# Fitting a helical minibinder to the SAC3B PCI domain

A surface that mixes charged side chains, exposed backbone and hydrophobic patches poses an awkward problem: a binder must cover the nonpolar parts while compensating the polar groups it strips of water. Here that surface belonged to the PCI domain of Arabidopsis thaliana SAC3 family protein B, and the binder was a helical protein of 63 residues. Nothing here was measured; every structure and outcome was a prediction.

Target sequence: NIEQMNKTSVELFQMYDDHRKKGITVPTEKEFRGYYALLKLDKHPGYKVEPSELSLDLANMTPEIRQTSEVLFARNVARACRTGNFIAFFRLARKASYLQACLMHAHFSKLRTQALASLHSGLQINQGLPVSDMSNWIGMEEEDIEALLEYHGFSIKVFEEPYMVKNDLFLHADKDYKTKCSKLVHMKK

Starting binder: SDDDESELIAFILYLRGKANSGASSEEIEELIDNFIEVFEDDEDFEELIDEAEAFLERIRRRS

Backbone model:
């Protein structure tokens, strides 16, 4: 429950601030600041993060905590979600720890839909993309990406390898293709 | 590497799709800035980064 988690984070962050007044930085602060930033992105899967919420969290951190790899990772994920930069997002997901990737997983379906819709609009009539490259770009290596592509109206043509080719219409722009589990995430266990 | 070049080409296609869908020049600029940050330290992509910046300049002139 996000509301309950937000209440718990307030108590935890207050404990960090109280220790800091005594000159003590709690060793786990960087990790939990990062996890809660990622958790707040889950408010609207695949949607842009509200700037005021993230900006407030960052403002309540010390410069030292803001510059940790854990907090910088969460900031980079938030930026990728906000801009729809699926290449950056899935590169970050590959580098993520298991818990980080689990928190990112909620955004996979929306980002894939947004990416494919934009690629559909940007592709020219005779321009195909290798399915193997697409699998890499949207984090679906060794998953049934062809089902996703066909769901959104792409055709698969095989020359030396499978290629995705656009048709006239991009289908289901408002309904993400549901996948049951992500191999990218589960491989991190 | 060839995988990184393919990703940059995919991103150029993505930018084209966003522009075709009516995204503002400010939206396109933010996407390009975010993309350049990802590849900034990679010498192999300087030429393709220049292409993305040239695309942005074309969008700015149209507005």
């Amino acid at each position: 429950n996000i509301e309950q988690m937000n209440k718990t984070s307030v108590e935890l962050f207050q404990m960090y601030d109280d220790h800091r007044k005594k000159g003590i930085t709690v060793p786990t602060e960087k990790e939990f600041r990062g996890y809660y930033a990622l958790l707040k992105l889950d408010k609207h899967p695949g949607y842009k993060v509200e700037p005021s919420e993230l900006s407030l969290d960052l403002a309540n951190m010390t410069p030292e905590i803001r510059q940790t790899s854990e907090v910088l990772f969460a900031r980079n994920v938030a930026r990728a979600c906000r801009t729809g930069n699926f290449i950056a997002f899935f590169r970050l997901a590959r580098k993520a720890s298991y818990l980080q990737a689990c928190l990112m997983h909620a955004h996979f379906s929306k980002l894939r839909t947004q990416a494919l819709a934009s690629l559909h609009s940007g592709l020219q009539i005779n321009q195909g993309l290798p399915v193997s490259d697409m699998s890499n770009w949207i984090g679906m290596e060794e998953e049934d990406i062809e089902a996703l592509l066909e769901y959104h109206g792409f055709s698969i043509k095989v020359f030396e390898e499978p290629y995705m080719v656009k048709n006239d219409l991009f289908l289901h722009a408002d309904k993400d293709y549901k996948t049951k589990c992500s191999k990218l995430v589960h491989m991190k266990k | 590497s060839d995988d990184d070049e393919s990703e940059l080409i995919a991103f150029i296609l993505y930018l084209r799709g966003k522009a075709n869908s009516g995204a503002s020049s400010e939206e396109i600029e933010e996407l390009i800035d975010n993309f350049i940050e990802v590849f900034e330290d990679d010498e192999d992509f300087e030429e393709l980064i220049d292409e993305a910046e040239a695309f942005l300049e074309r969008i700015r002139r149209r507005s």

Each variant was made from the best binder so far, the incumbent.

## Helix 1 along the target backbone

R16Q shortened and neutralized an arginine that lay against target Gly122. The variant was predicted to bind less strongly. It had no reliable bound position, so one can only suspect that arginine's reach or charge mattered.

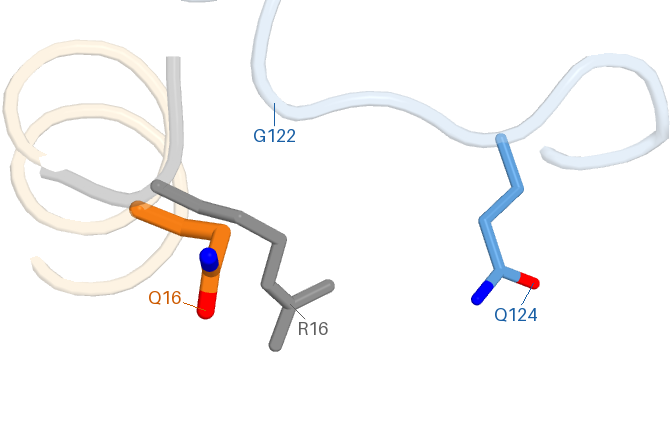
R16Q near target Gly122 and Gln124, with the old side chain gray, the new one orange and target residues blue. These views use one predicted model apiece and draw its polar contacts as dashes; some don't hold up in repeat predictions, and the text doesn't count them.

G17N added a side chain where the binder's backbone hydrogen-bonded to target Ser121. The computed strength of binding shrank. No convincing complex emerged, perhaps because the helices approached too closely to admit asparagine.

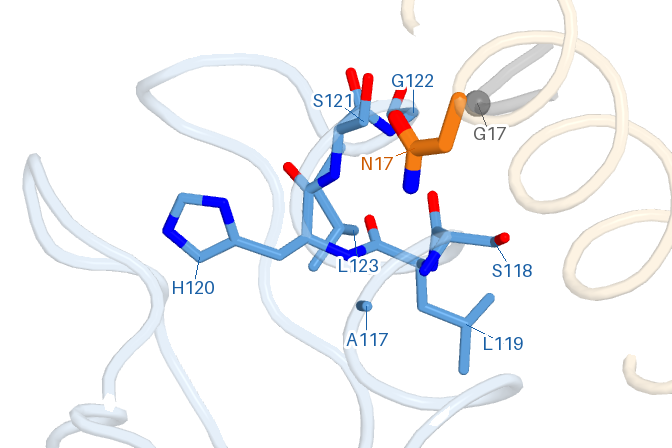
G17N laid onto the earlier design's pose, by target Ser118, Ser121 and Gly122.

F11D replaced a phenylalanine that only grazed target Asn85 and Ile87. The mutant was expected to bind less avidly than the incumbent. Its placement was uncertain; a carboxylate may have been costly to bury, or the ring may have supported the binder's own core.

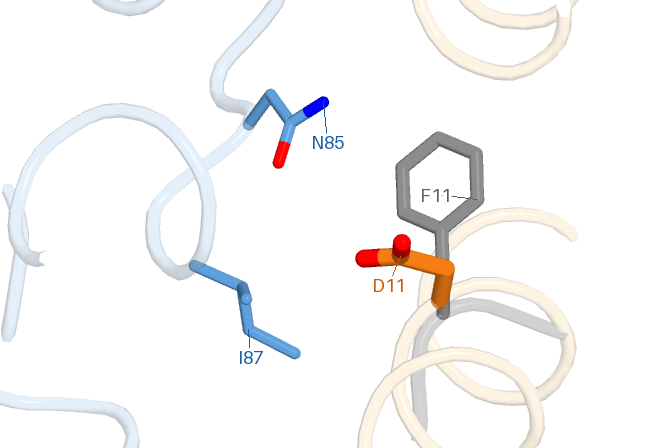
F11D beside target Asn85 and Ile87.

G17L tried a hydrophobic residue at the glycine bonded to target Ser121. This variant probably bound less strongly, as modelled. Like the asparagine variant, it could not be placed reliably, suggesting a problem of size more than polarity.

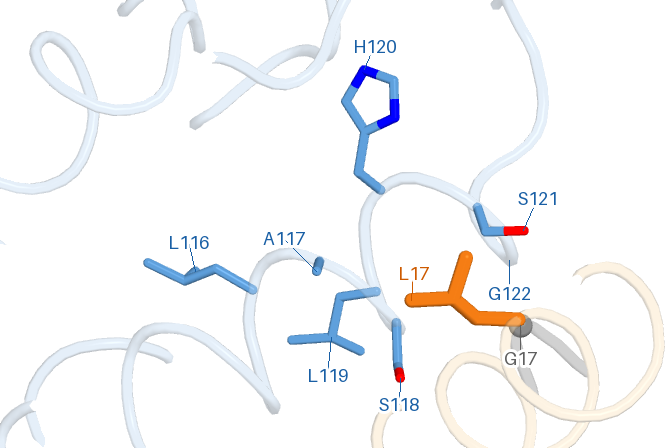
G17L superimposed on the earlier design's pose, near target Ser118, Ser121 and Gly122.

## The face of helix 2

F35L exchanged a ring that brushed target Asn85 for a smaller, branched side chain. Predicted binding strength grew, and this became the incumbent. Leu35 settled against target Ile87, as did binder Phe11, while binder Ser6 and Lys18 met target Trp137 and Ser118, respectively. Better seating of both helices plausibly outweighed the lost links from binder Asp4 to target Arg91 and binder Asn34 to target Thr83.

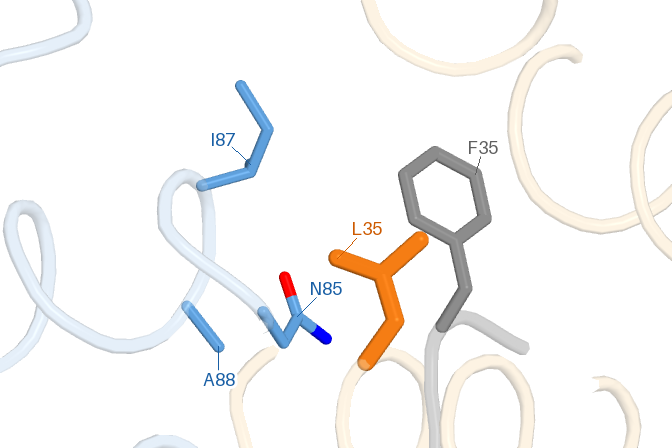
F35L with target Asn85, Ile87 and Ala88.

E37F removed the glutamate paired with target Arg79. The mutant was expected to hold the target less avidly than the incumbent. The ring rested on target Asn76, apparently a poor exchange for a salt bridge.

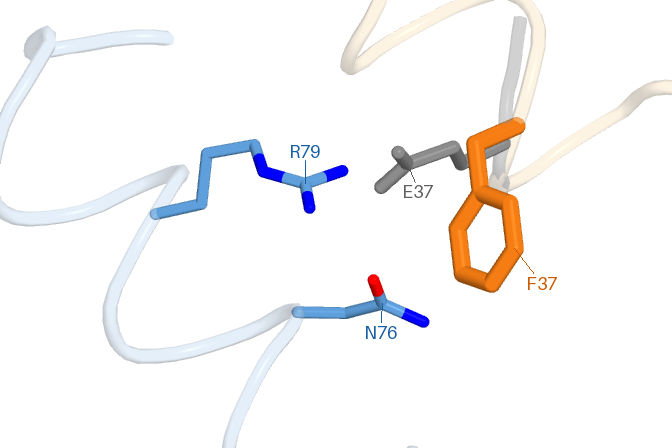
E37F near target Asn76 and Arg79.

E37V replaced that same partner of target Arg79 with valine. The variant was predicted to bind far less strongly. No dependable arrangement was found; valine's modest helix propensity may have compounded the loss of charge.

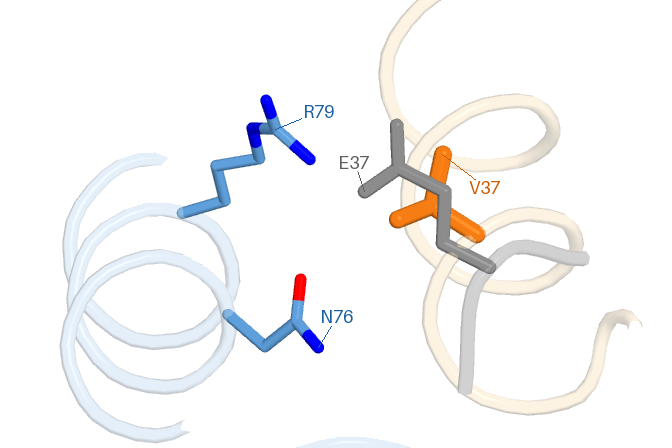
E37V near target Asn76 and Arg79.

L35N put an amide where leucine covered target Ile87. The modelled strength of binding fell. Asn35 hydrogen-bonded to target Asn85, and binder Asp4 and Asp42 paired with target Arg91, but these polar gains seemingly could not replace the hydrophobic contact.

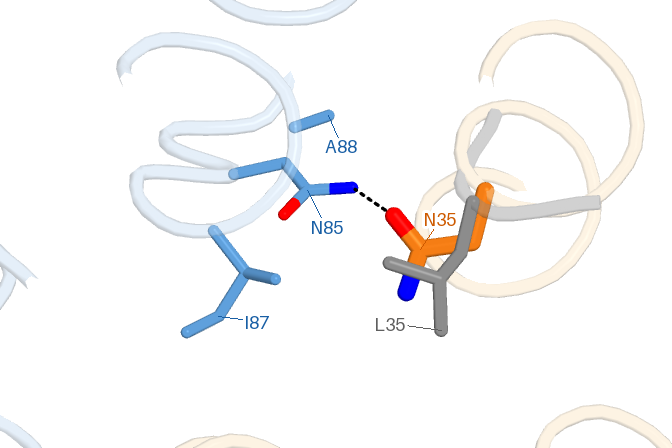
L35N with target Asn85, Ile87 and Ala88.

## Polar contacts around target Trp137 and Arg79

E7D shortened a glutamate that touched target Ile87 and Trp137 and formed a salt bridge with Arg91. The mutant was expected to bind less avidly than the incumbent. Asp7 kept the bridge but lost the packing, suggesting that glutamate's extra methylene did useful work.

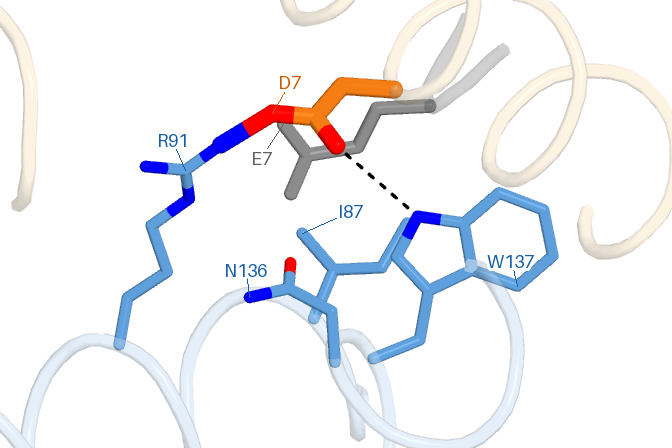
E7D among target Ile87, Arg91 and Trp137.

S6P replaced a serine that hydrogen-bonded to target Asp133 and leaned on Trp137. In the prediction, the variant bound less strongly. Pro6 still met the tryptophan but could not donate the hydrogen bond, and binder Asn20 lost one to target Ser121. Either loss, or helix strain from proline, could have been responsible.

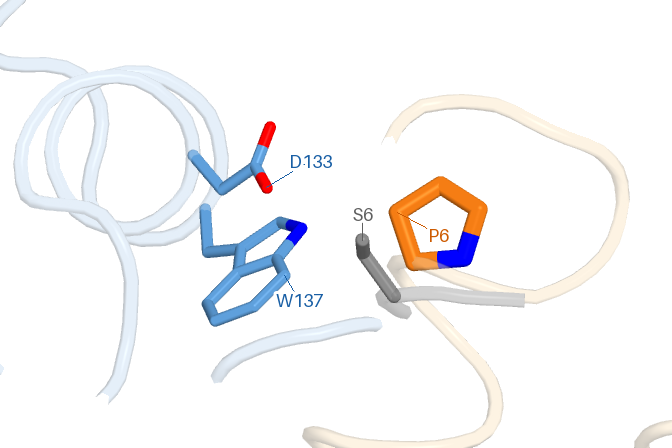
S6P beside target Asp133 and Trp137.

N34D put a charge on a residue that lay against target Arg79 and Ala80 and hydrogen-bonded to Asn85 and the Asn76 backbone. Computed binding strength declined. Asp34 paired with target Arg79 and touched Thr83, but those hydrogen bonds vanished. The likely reason was that aspartate, unlike asparagine, cannot donate to a carbonyl.

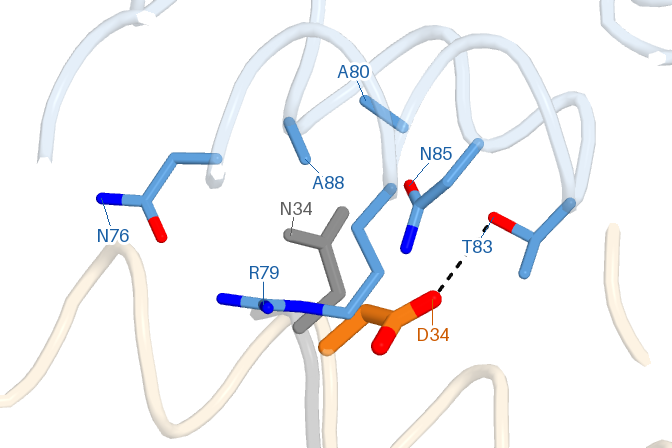
N34D among target Asn76, Arg79, Thr83 and Asn85.

## The middle of the interface

K18R, L31M and L35G came together. Binder Lys18 had touched target Ser118, Leu31 had met target Thr83 and Asn85, and Leu35 had covered target Ile87. The triple mutant was expected to bind far less avidly than the incumbent, and its docking was unresolved. Glycine could have removed packing and loosened helix 2, but this variant did not separate the changes.

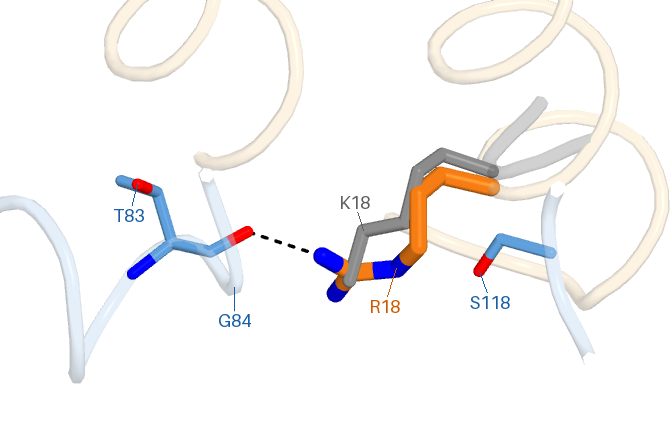
K18R, from the triple variant, near target Thr83, Gly84 and Ser118.

G17L was tried again, now alongside Leu35, where the glycine lightly touched target Ser118, Ser121 and Gly122. The variant was predicted to bind far less strongly. Again no credible complex formed, consistent with too little room for a side chain.

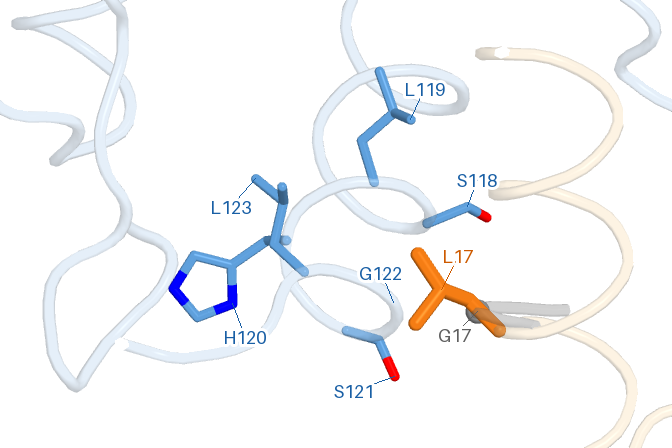
G17L overlaid on the earlier design's pose, by target Ser118, Ser121 and Gly122.

L13I moved the branch point of a side chain resting on target Leu123, Gln127 and Leu129. The predicted strength of binding grew greatly, and the change was carried forward. Ile13 kept those partners and added target Leu119 and Gly122, while binder Asn34 gained a hydrogen bond to the target Ala80 backbone. Since leucine and isoleucine are isomers, shape was the likely explanation.

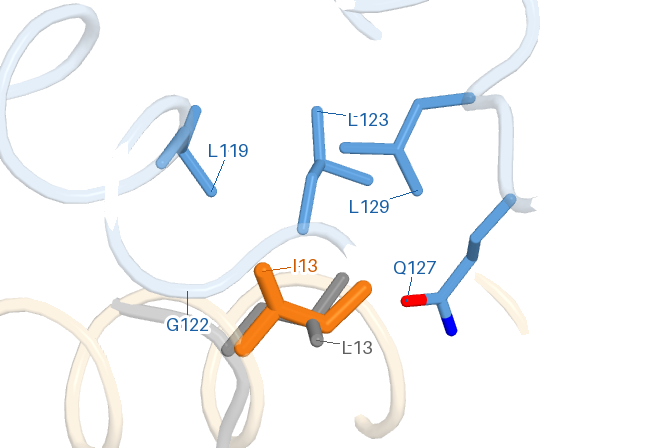
L13I among target Leu119, Gly122, Leu123, Gln127 and Leu129.

Y14H altered a tyrosine that hydrogen-bonded to the target Gly84 backbone and contacted Phe86, Ala115 and Ser118. The mutant was expected to bind about as avidly as the incumbent, so tyrosine stayed. His14 kept the contacts with target Gly84 and Phe86 and hydrogen-bonded to Ser118, perhaps offsetting its reduced packing.

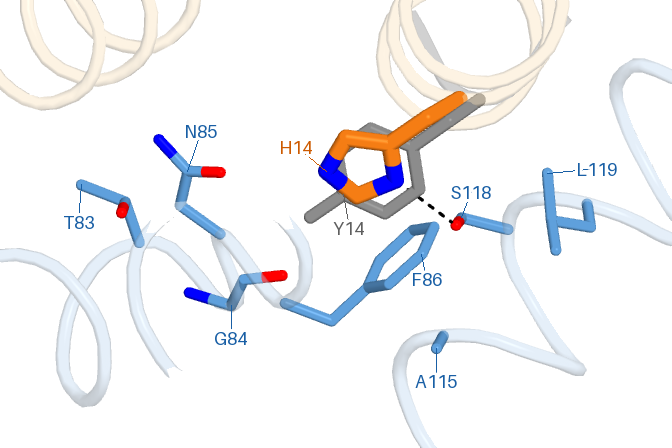
Y14H with target Gly84, Phe86, Ala115 and Ser118.

## The rim and the surroundings of target Thr83

S6V, D42E and E53R were combined. Binder Ser6 had engaged target Asp133 and Trp137, whereas Asp42, in a binder loop, and Glu53, in helix 3, had no lasting target partners. The variant was predicted to bind more strongly, and all three changes were kept. Val6 gave up the hydrogen bond but nestled against target Pro130, Asp133 and Trp137. Glu42 formed salt bridges with target Arg91 and Lys95, while binder Arg53 found no steady partner. Added packing and longer reach may both have helped, but no change was tested alone.

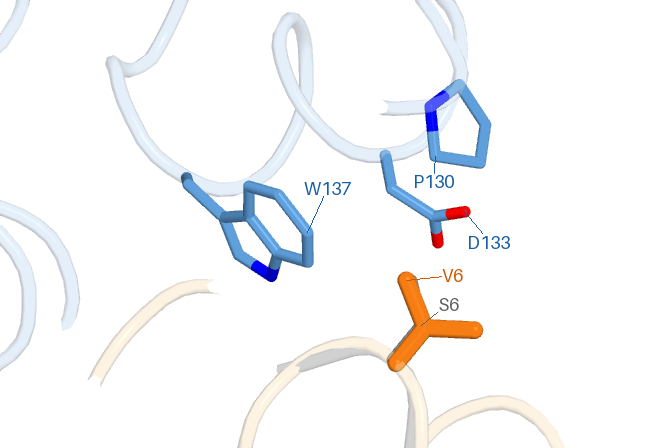
S6V, from the triple variant, by target Pro130, Asp133 and Trp137.

L31M, now alone, replaced a leucine that touched target Thr83 and Asn85 and bonded to the latter through its backbone. Computed binding strength persisted roughly unchanged, and leucine was retained. Methionine made the same contacts, suggesting a tolerant position and making it an unlikely sole cause of the earlier triple mutant's decline.

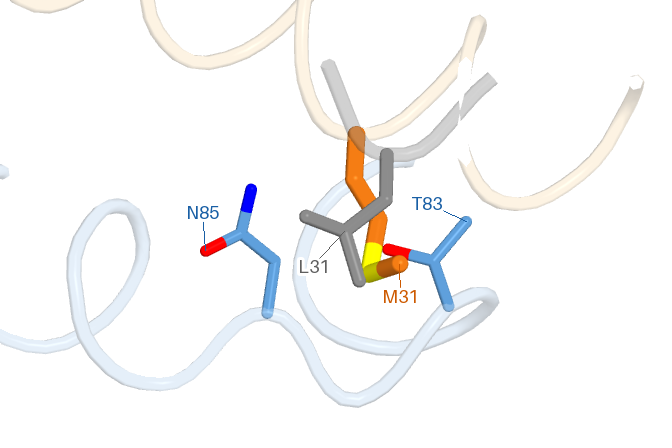
L31M beside target Thr83 and Asn85.

K18E reversed the charge of a lysine that by then hydrogen-bonded to the target Thr83 backbone. The mutant was expected to bind less avidly than the incumbent. Glu18 bonded to target Gln114 and Ser118 instead, and binder Asn34 lost its bonds to the target backbone at Asn76 and Ala80. The new partners apparently did not repay those losses.

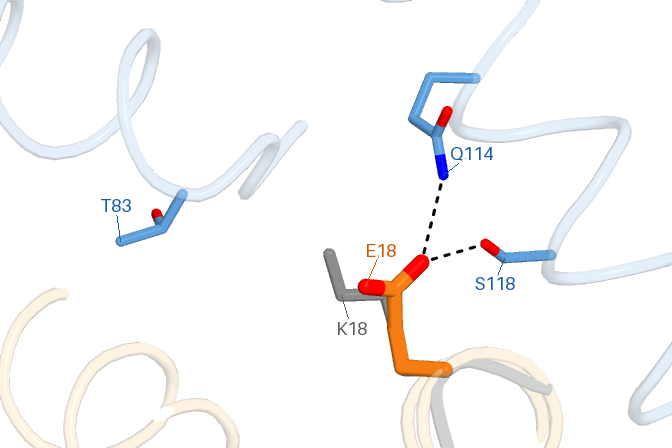
K18E near target Thr83, Gln114 and Ser118.

## The whole interface

The best design carried S6V, L13I, F35L, D42E and E53R. Its interface was modelled with confidence, and it was predicted to bind far more strongly than the starting binder.

Final binder: SDDDEVELIAFIIYLRGKANSGASSEEIEELIDNLIEVFEDEEDFEELIDEARAFLERIRRRS

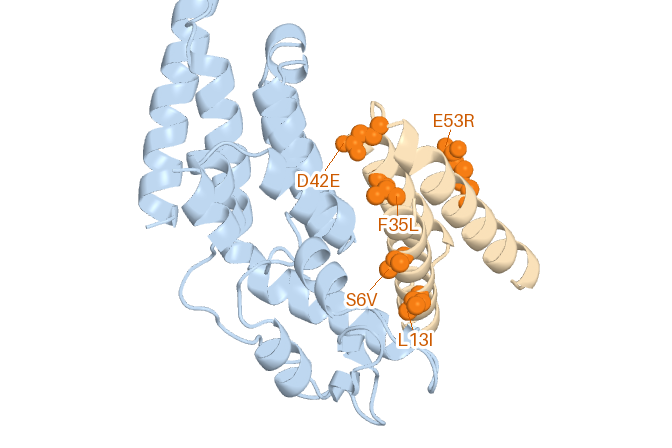
The final complex, with the target pale blue, the binder pale orange and side chains that differ from the start as orange spheres.

On binder helix 1, the predictions favored isoleucine at 13 against the target's leucines, glycine at 17, and a hydrogen-bonding ring at 14. They also preferred Glu7, Phe11, Arg16 and Lys18 to the alternatives tried. On helix 2, they favored leucine at 35 over target Ile87, an amide at 34 for the target backbone, and glutamate at 37 for target Arg79, with leucine or methionine acceptable at 31. Binder Val6 and Glu42 were supported only as a package with Arg53.

The changes to avoid, by these predictions, were bulk at 17, proline at 6, a shorter acid at 7, a hydrophobic residue at 37, polar replacements at 11 or 35, and carboxylates at 18 or 34, where the target's backbone appeared to want hydrogen-bond donors.